Interviewer: The target is a CMP/dCMP-type deaminase domain-containing protein from Neisseriales.

Target sequence: MQTAPIQARRPPFNAQMMAGALKVASAIEALTQNNFTVVSVELNTPTRPTINIQTCGNCRRMVENGEAVYFSFGRDTYFGPYRQGQFELGGCRIVWTEMGN

Starting minibinder: SLRDLIRDFRDHLRDLRDNGKELSTKEIRREINKFIEKAMENADSDEEELAQEIARRLGEDPPDNLEDLIEQVEEFEAQA

A model of the two together, with the target as the first chain:
């Protein structure tokens, strides 16, 4: 079996992942205080993590007030048209998906 | 048509600028949302892909001020 090279190194990306995870934890706390429900978290870009939330009535209100924007529109073969909205919170991108018209 | 809607939006924004209106970030985003909703409502099948691309570009990284928004809309108009 091939062994690791002569040195264990601290990957610089792990420090970014750690910082991103902390941003996410803080953002989830704030989302909770504002009655949003988190569905999933994406840390692929740890400098600006994405948090997916469940659609709620406040999402539409935020769009109407300019606190959020719709940015993605499409059609799913089985569920029909959809759109996605977003806003920023604590350095995280908060995204929700609305299905149907 | 989508081109007419883009032109009308550009003219609306230029009028706001020319009258010295300063828009907050929330006001910029409300203008963007109104335009995108109208564009998606009025795009026919051959305009739908372009309307989706415009929405993506404006919505993923919205401009923070009126002058930047005008510049972006002018860019869309030139490409349409």
């Amino acid at each position: 079996m091939q062994t690791a090279p002569i040195q264990a190194r601290r990957p610089p990306f792990n420090a970014q992942m750690m910082a991103g995870a902390l941003k996410v934890a803080s953002a989830i706390e704030a989302l909770t205080q504002n009655n949003f429900t988190v569905v999933s978290v994406e840390l692929n870009t740890p400098t600006r993590p994405t948090i997916n939330i469940q659609t709620c009535g406040n999402c539409r209100r935020m769009v109407e007030n300019g606190e959020a924007v719709y940015f993605s529109f499409g059609r799913d073969t089985y569920f029909g048209p959809y759109r996605q909205g977003q806003f920023e919170l604590g350095g995280c991108r908060i995204v929700w998906t609305e299905m149907g018209n | 048509s989508l081109r007419d809607l883009i032109r009308d939006f550009r003219d609306h924004l230029r009028d706001l600028r020319d009258n010295g209106k300063e828009l907050s970030t929330k006001e910029i985003r409300r203008e963007i949302n109104k335009f995108i909703e109208k564009a998606m409502e009025n795009a026919d099948s051959d305009e739908e892909e372009l309307a989706q691309e415009i929405a993506r570009r404006l919505g993923e990284d919205p401009p923070d001020n009126l002058e930047d928004l005008i510049e972006q809309v002018e860019e869309f108009e030139a490409q349409a």

All structures and binding effects here are computed, not measured.

In the binder's first helix, His12 makes no steady target contact. Is binding better after p.His12Lys, or not?

Designer: Not. It's predicted to be worse. Lysine makes no steady contact either, but binder Arg30 loses touch with target Glu64, and binder Glu37 loses its salt bridge to target Arg60. The contacts don't explain these distant effects.

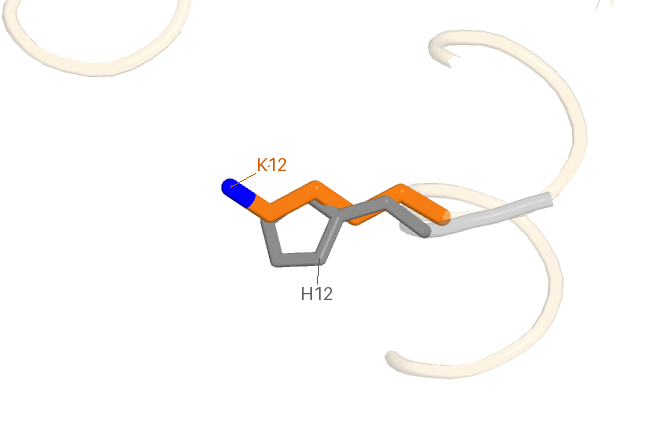
The binder's p.His12Lys, with the old side chain gray and the new one orange; target residues, blue in close-ups, are too distant to appear. Throughout, dashed lines are the polar contacts of just the one model drawn; the text follows the consensus of the predictions, so the two can differ.

Interviewer: Binder Asn33, in helix 2, hydrogen-bonds to the backbone of target Val63, Ala68 and Tyr70, and rests against Val63 and Val69. Which direction does binding move with p.Asn33Leu?

Designer: Sharply downward in the prediction, with no reliable bound arrangement. Leucine is similar in size, but its side chain cannot hydrogen-bond, so it probably leaves those backbone groups without partners.

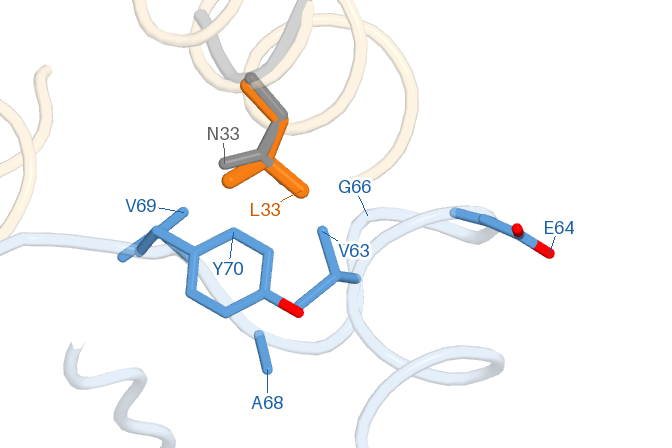
The p.Asn33Leu variant laid onto the earlier pose, near target Val63, Ala68, Val69 and Tyr70.

Interviewer: Binder Arg29, also in helix 2, lies against target Gly66 and Val69. Is p.Arg29Tyr worth it?

Designer: Not for binding; little change is expected. Tyrosine touches the same two residues, so its ring can apparently stand in for arginine's long chain. Elsewhere, binder Asn33 loses its hydrogen bond to target Val63, binder Glu37 its bridge to target Arg60, and binder Pro62 its contact with target Val69. The substitution isn't kept.

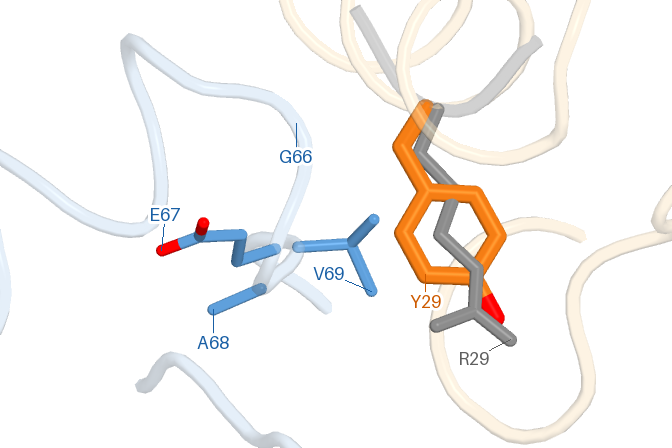
The binder's p.Arg29Tyr beside target Gly66, Glu67, Ala68 and Val69.

Interviewer: Glu37, on the same binder helix, forms that salt bridge with target Arg60. With p.Glu37Tyr, would the binder hold on more firmly?

Designer: No, far less firmly, as modelled, and its placement becomes uncertain. Tyrosine removes the negative charge facing the arginine and adds a bulky ring; either could be responsible.

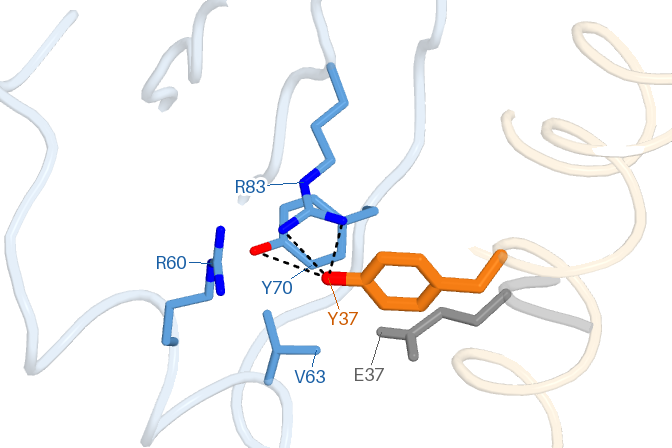
The binder's p.Glu37Tyr with target Arg60, Val63, Tyr70 and Arg83.

Interviewer: Back to binder Arg29, against target Gly66 and Val69. Any binding benefit from p.Arg29His?

Designer: No predicted benefit, no harm. Histidine keeps both contacts and adds a hydrogen bond to the target's Gly66 backbone, while binder Arg30 loses contact with target Glu64. An extra hydrogen bond need not help, perhaps because it replaces one with water. The starting design remains the running best.

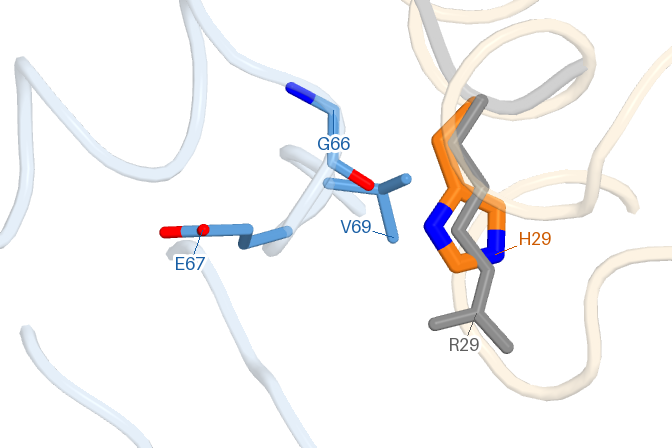
The binder's p.Arg29His beside target Gly66, Glu67 and Val69.

Interviewer: In helix 3, binder Gln52 leans on target Phe73 and hydrogen-bonds to its backbone. Is binding better after p.Gln52Leu?

Designer: It's predicted to be much worse, and no dependable complex emerges. Leucine might seem a good neighbor for an aromatic ring, but it lacks glutamine's amide, whose bond to the backbone likely helps position this helix.

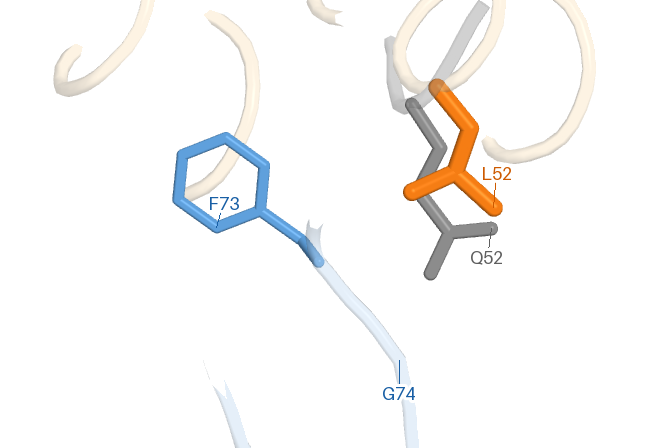
The binder's p.Gln52Leu with target Phe73 and Gly74.

Interviewer: Binder Gly59, further along helix 3, hydrogen-bonds through its backbone to target Gln86. Which way does binding move with p.Gly59Gln?

Designer: Steeply downward, by the prediction, leaving no trustworthy docking position. Glycine has only a hydrogen for a side chain, which probably lets the helix approach the target more closely than glutamine allows.

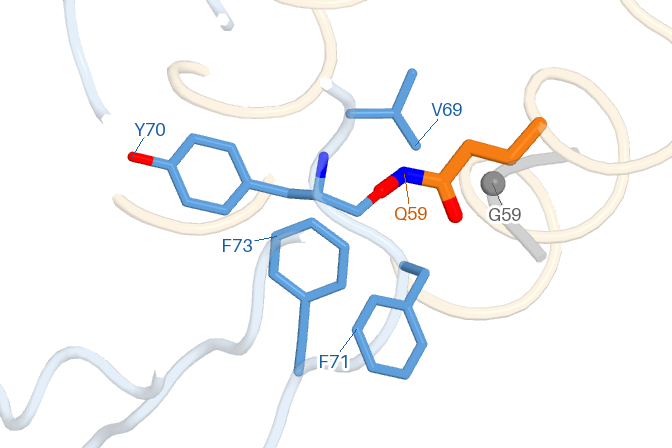
The binder's p.Gly59Gln near target Val69, Tyr70, Phe71 and Phe73.

Interviewer: Binder Ala55, in the same helix, sits against target Phe73. Is p.Ala55Met worth making?

Designer: Probably not; binding is predicted to fall a long way, with no clear bound geometry. Both residues are hydrophobic, so size is the likely problem: methionine may not fit where alanine's methyl group meets the ring.

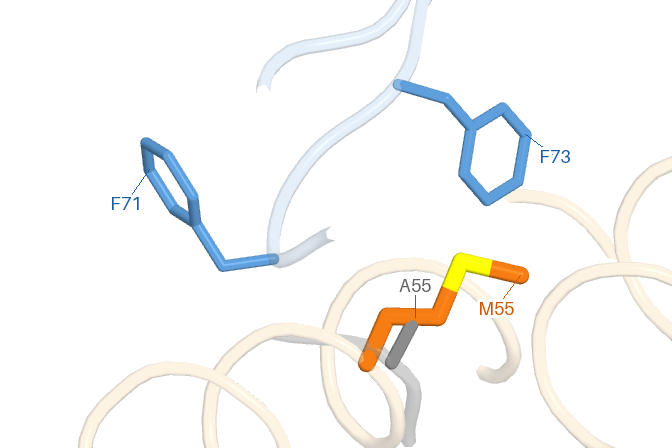
The binder's p.Ala55Met beside target Phe71 and Phe73.

Interviewer: Take binder Gly59 again, with its backbone bond to target Gln86. Would p.Gly59Thr give a firmer hold?

Designer: No, a far weaker one is expected, and the binder cannot be placed with confidence. Threonine is shorter than glutamine but branches next to the backbone, so it may crowd the same spot.

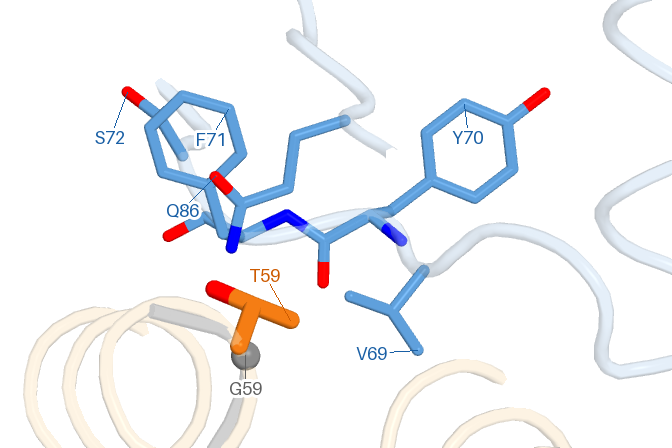
The p.Gly59Thr variant laid onto the earlier pose, near target Val69, Tyr70, Phe71 and Gln86.

Interviewer: Binder Glu48, early in helix 3, forms a salt bridge with target Arg75. Any benefit from p.Glu48Gly?

Designer: Yes, a predicted benefit, and this becomes the running best. Glycine gives up the bridge and has no steady target contact, so the contacts don't explain the gain. Possibly the bridge contributes little, and flexibility here lets nearby residues settle better.

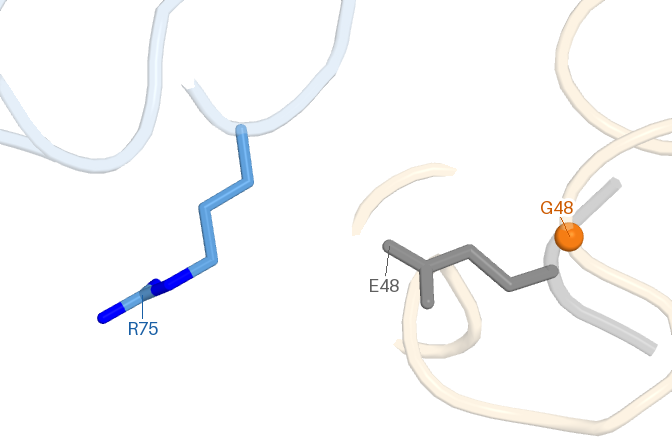
The binder's p.Glu48Gly with target Arg75.

Interviewer: With Gly48 carried forward, consider binder Arg56 in helix 3, which shares a backbone-to-backbone hydrogen bond with target Phe71. Is binding better after p.Arg56Ile, or not?

Designer: Not. Computed binding is far worse, without a credible bound structure. A backbone bond can still depend on the side chain: branched isoleucine may distort the helix or obstruct its approach, and losing the charge could also matter.

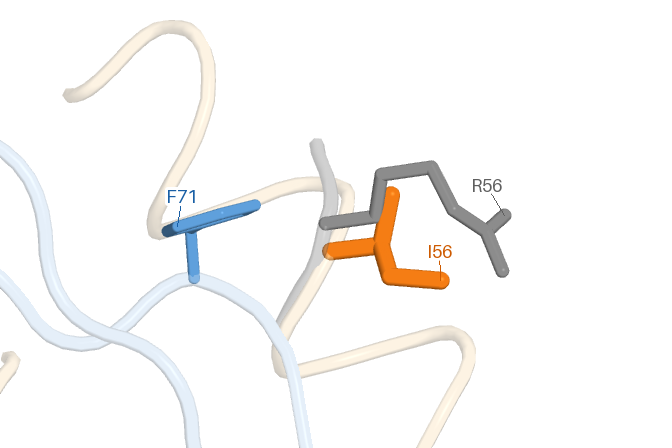
The binder's p.Arg56Ile beside target Phe71.

Interviewer: Where does binding go with p.Gly59Val, at the binder glycine that bonds to target Gln86?

Designer: Far downward in the prediction, again with no settled placement. Glutamine, threonine and now nonpolar valine all fare badly, which suggests a need for glycine's small size or backbone freedom, regardless of polarity.

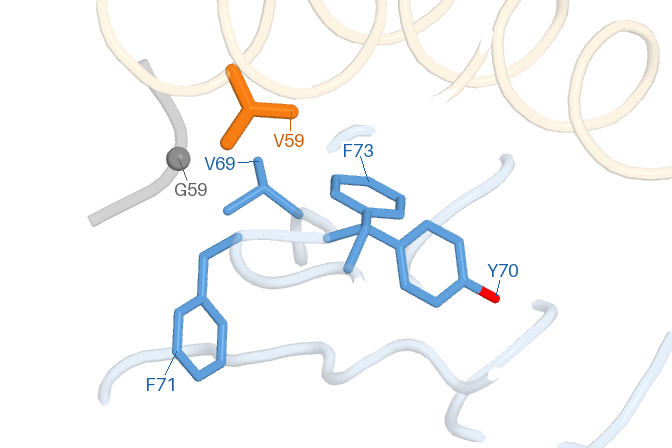
The binder's p.Gly59Val near target Val69, Tyr70, Phe71 and Phe73.

Interviewer: Binder Arg29 still touches target Gly66 and Val69. I'm thinking about p.Arg29Ala. Worth it?

Designer: Probably not; binding is predicted to fall. Alanine keeps the contact with target Gly66 but no longer reaches Val69, and binder Lys26 stops packing against target Glu67. Since tyrosine and histidine are tolerated, reach seems more important here than charge.

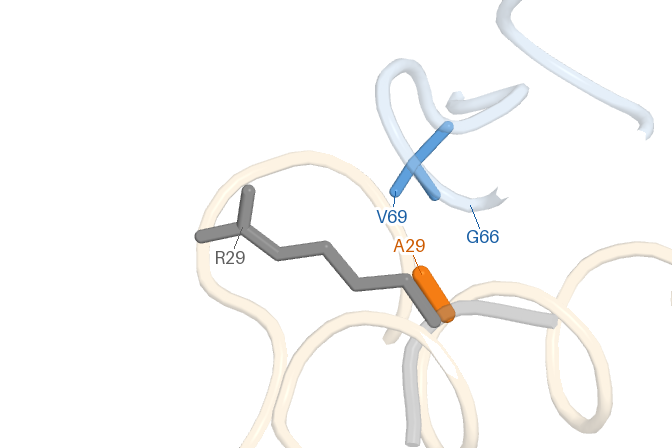
The binder's p.Arg29Ala with target Gly66 and Val69.

Interviewer: Binder Asn33 still bonds to the backbone of target Val63, Ala68 and Tyr70. With Gly48 now present, would p.Asn33Leu make the binder grip more firmly?

Designer: No, much less firmly, as predicted before, and again no convincing complex appears. The same result in both backgrounds supports the idea that asparagine's amide is an anchor.

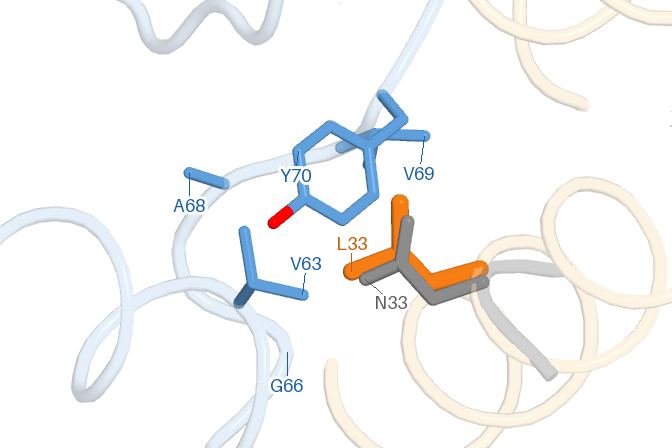
The p.Asn33Leu variant laid onto the earlier pose, beside target Val63, Gly66, Ala68, Val69 and Tyr70.

Interviewer: Binder Lys38, in helix 2, has no lasting contact with the target. Any binding benefit from p.Lys38Ala?

Designer: Yes, a computed gain, so it joins Gly48 in the running best. Alanine has no lasting contact either, so the effect is presumably indirect. It favors helices and may steady the stretch carrying binder Glu37.

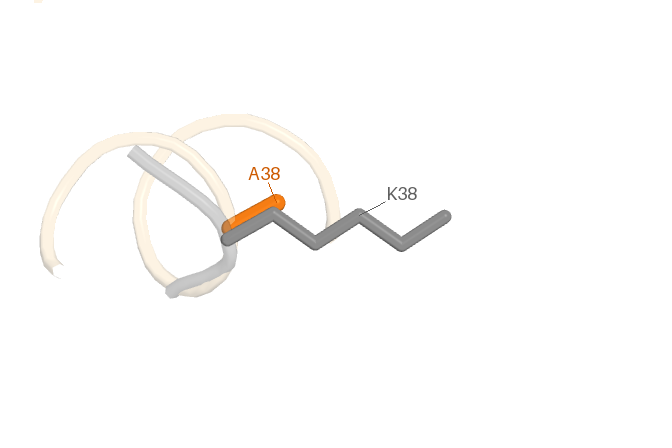
The binder's p.Lys38Ala, with no target residue near enough to draw.

Interviewer: In that running best, binder Arg30 of helix 2 rests against target Asn65. Is binding better after p.Arg30Tyr?

Designer: No, it's predicted to be far worse, with the binder's position unresolved. A rigid ring may fit poorly where arginine can bend, and losing a positive charge near target Glu64 may add to the cost.

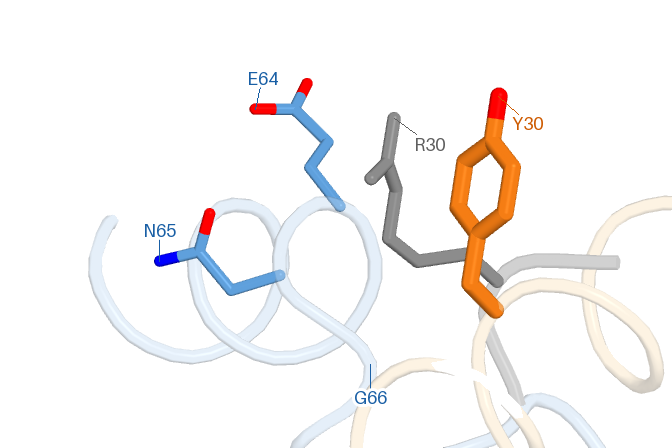
The binder's p.Arg30Tyr beside target Glu64, Asn65 and Gly66.

Interviewer: Which design is best overall?

Designer: The one carrying p.Lys38Ala and p.Glu48Gly: SLRDLIRDFRDHLRDLRDNGKELSTKEIRREINKFIEAAMENADSDEGELAQEIARRLGEDPPDNLEDLIEQVEEFEAQA

It is predicted to bind far better than the start, with a confidently modelled interface, although neither new residue steadily touches the target. Target Arg75 now pairs with Asp44 in a binder loop. Binder Glu37 bridges to target Arg83 as well as Arg60, and binder Glu60 to target Arg93. Binder Ala43 and Ala51 join the packing around target Phe73, while binder Ile36 shifts to target Tyr70. These differences can't be assigned to either substitution alone.

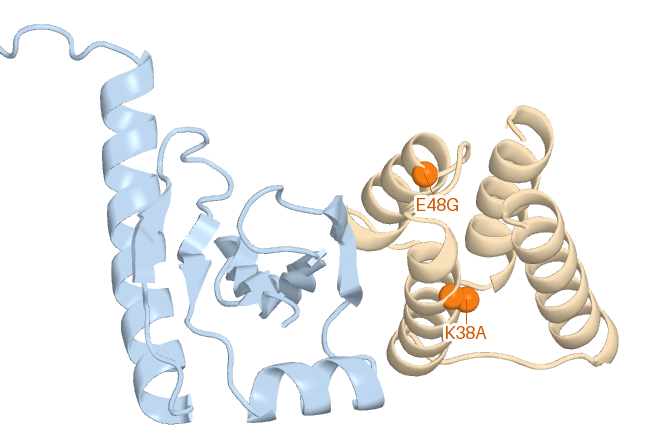
The final complex, with the target pale blue, the binder pale orange, and the changed side chains of p.Lys38Ala and p.Glu48Gly as orange spheres.

Interviewer: So what does this target want from a binder?

Designer: The predictions favor hydrogen bonds to its exposed backbone, from the amides of binder Asn33 and Gln52 and the main chain of binder Arg56. They favor small residues where helix 3 comes close: alanine at 55, against target Phe73, and glycine at 59. Binder position 29 accepts arginine, histidine or tyrosine, all long enough to reach target Val69. Charges are matched in the best model, with acidic binder residues facing the target's arginines and binder Lys26 facing target Glu67, though only some of those pairs are probed.

The predictions argue against leucine in place of either amide, added bulk at binder positions 55 and 59, isoleucine at 56, alanine at 29, and tyrosine at 30 or 37. They favor preserving that central interface and exploring its margins, as at binder positions 38 and 48, while checking each substitution, since even one without target contact, such as p.His12Lys, can weaken predicted binding.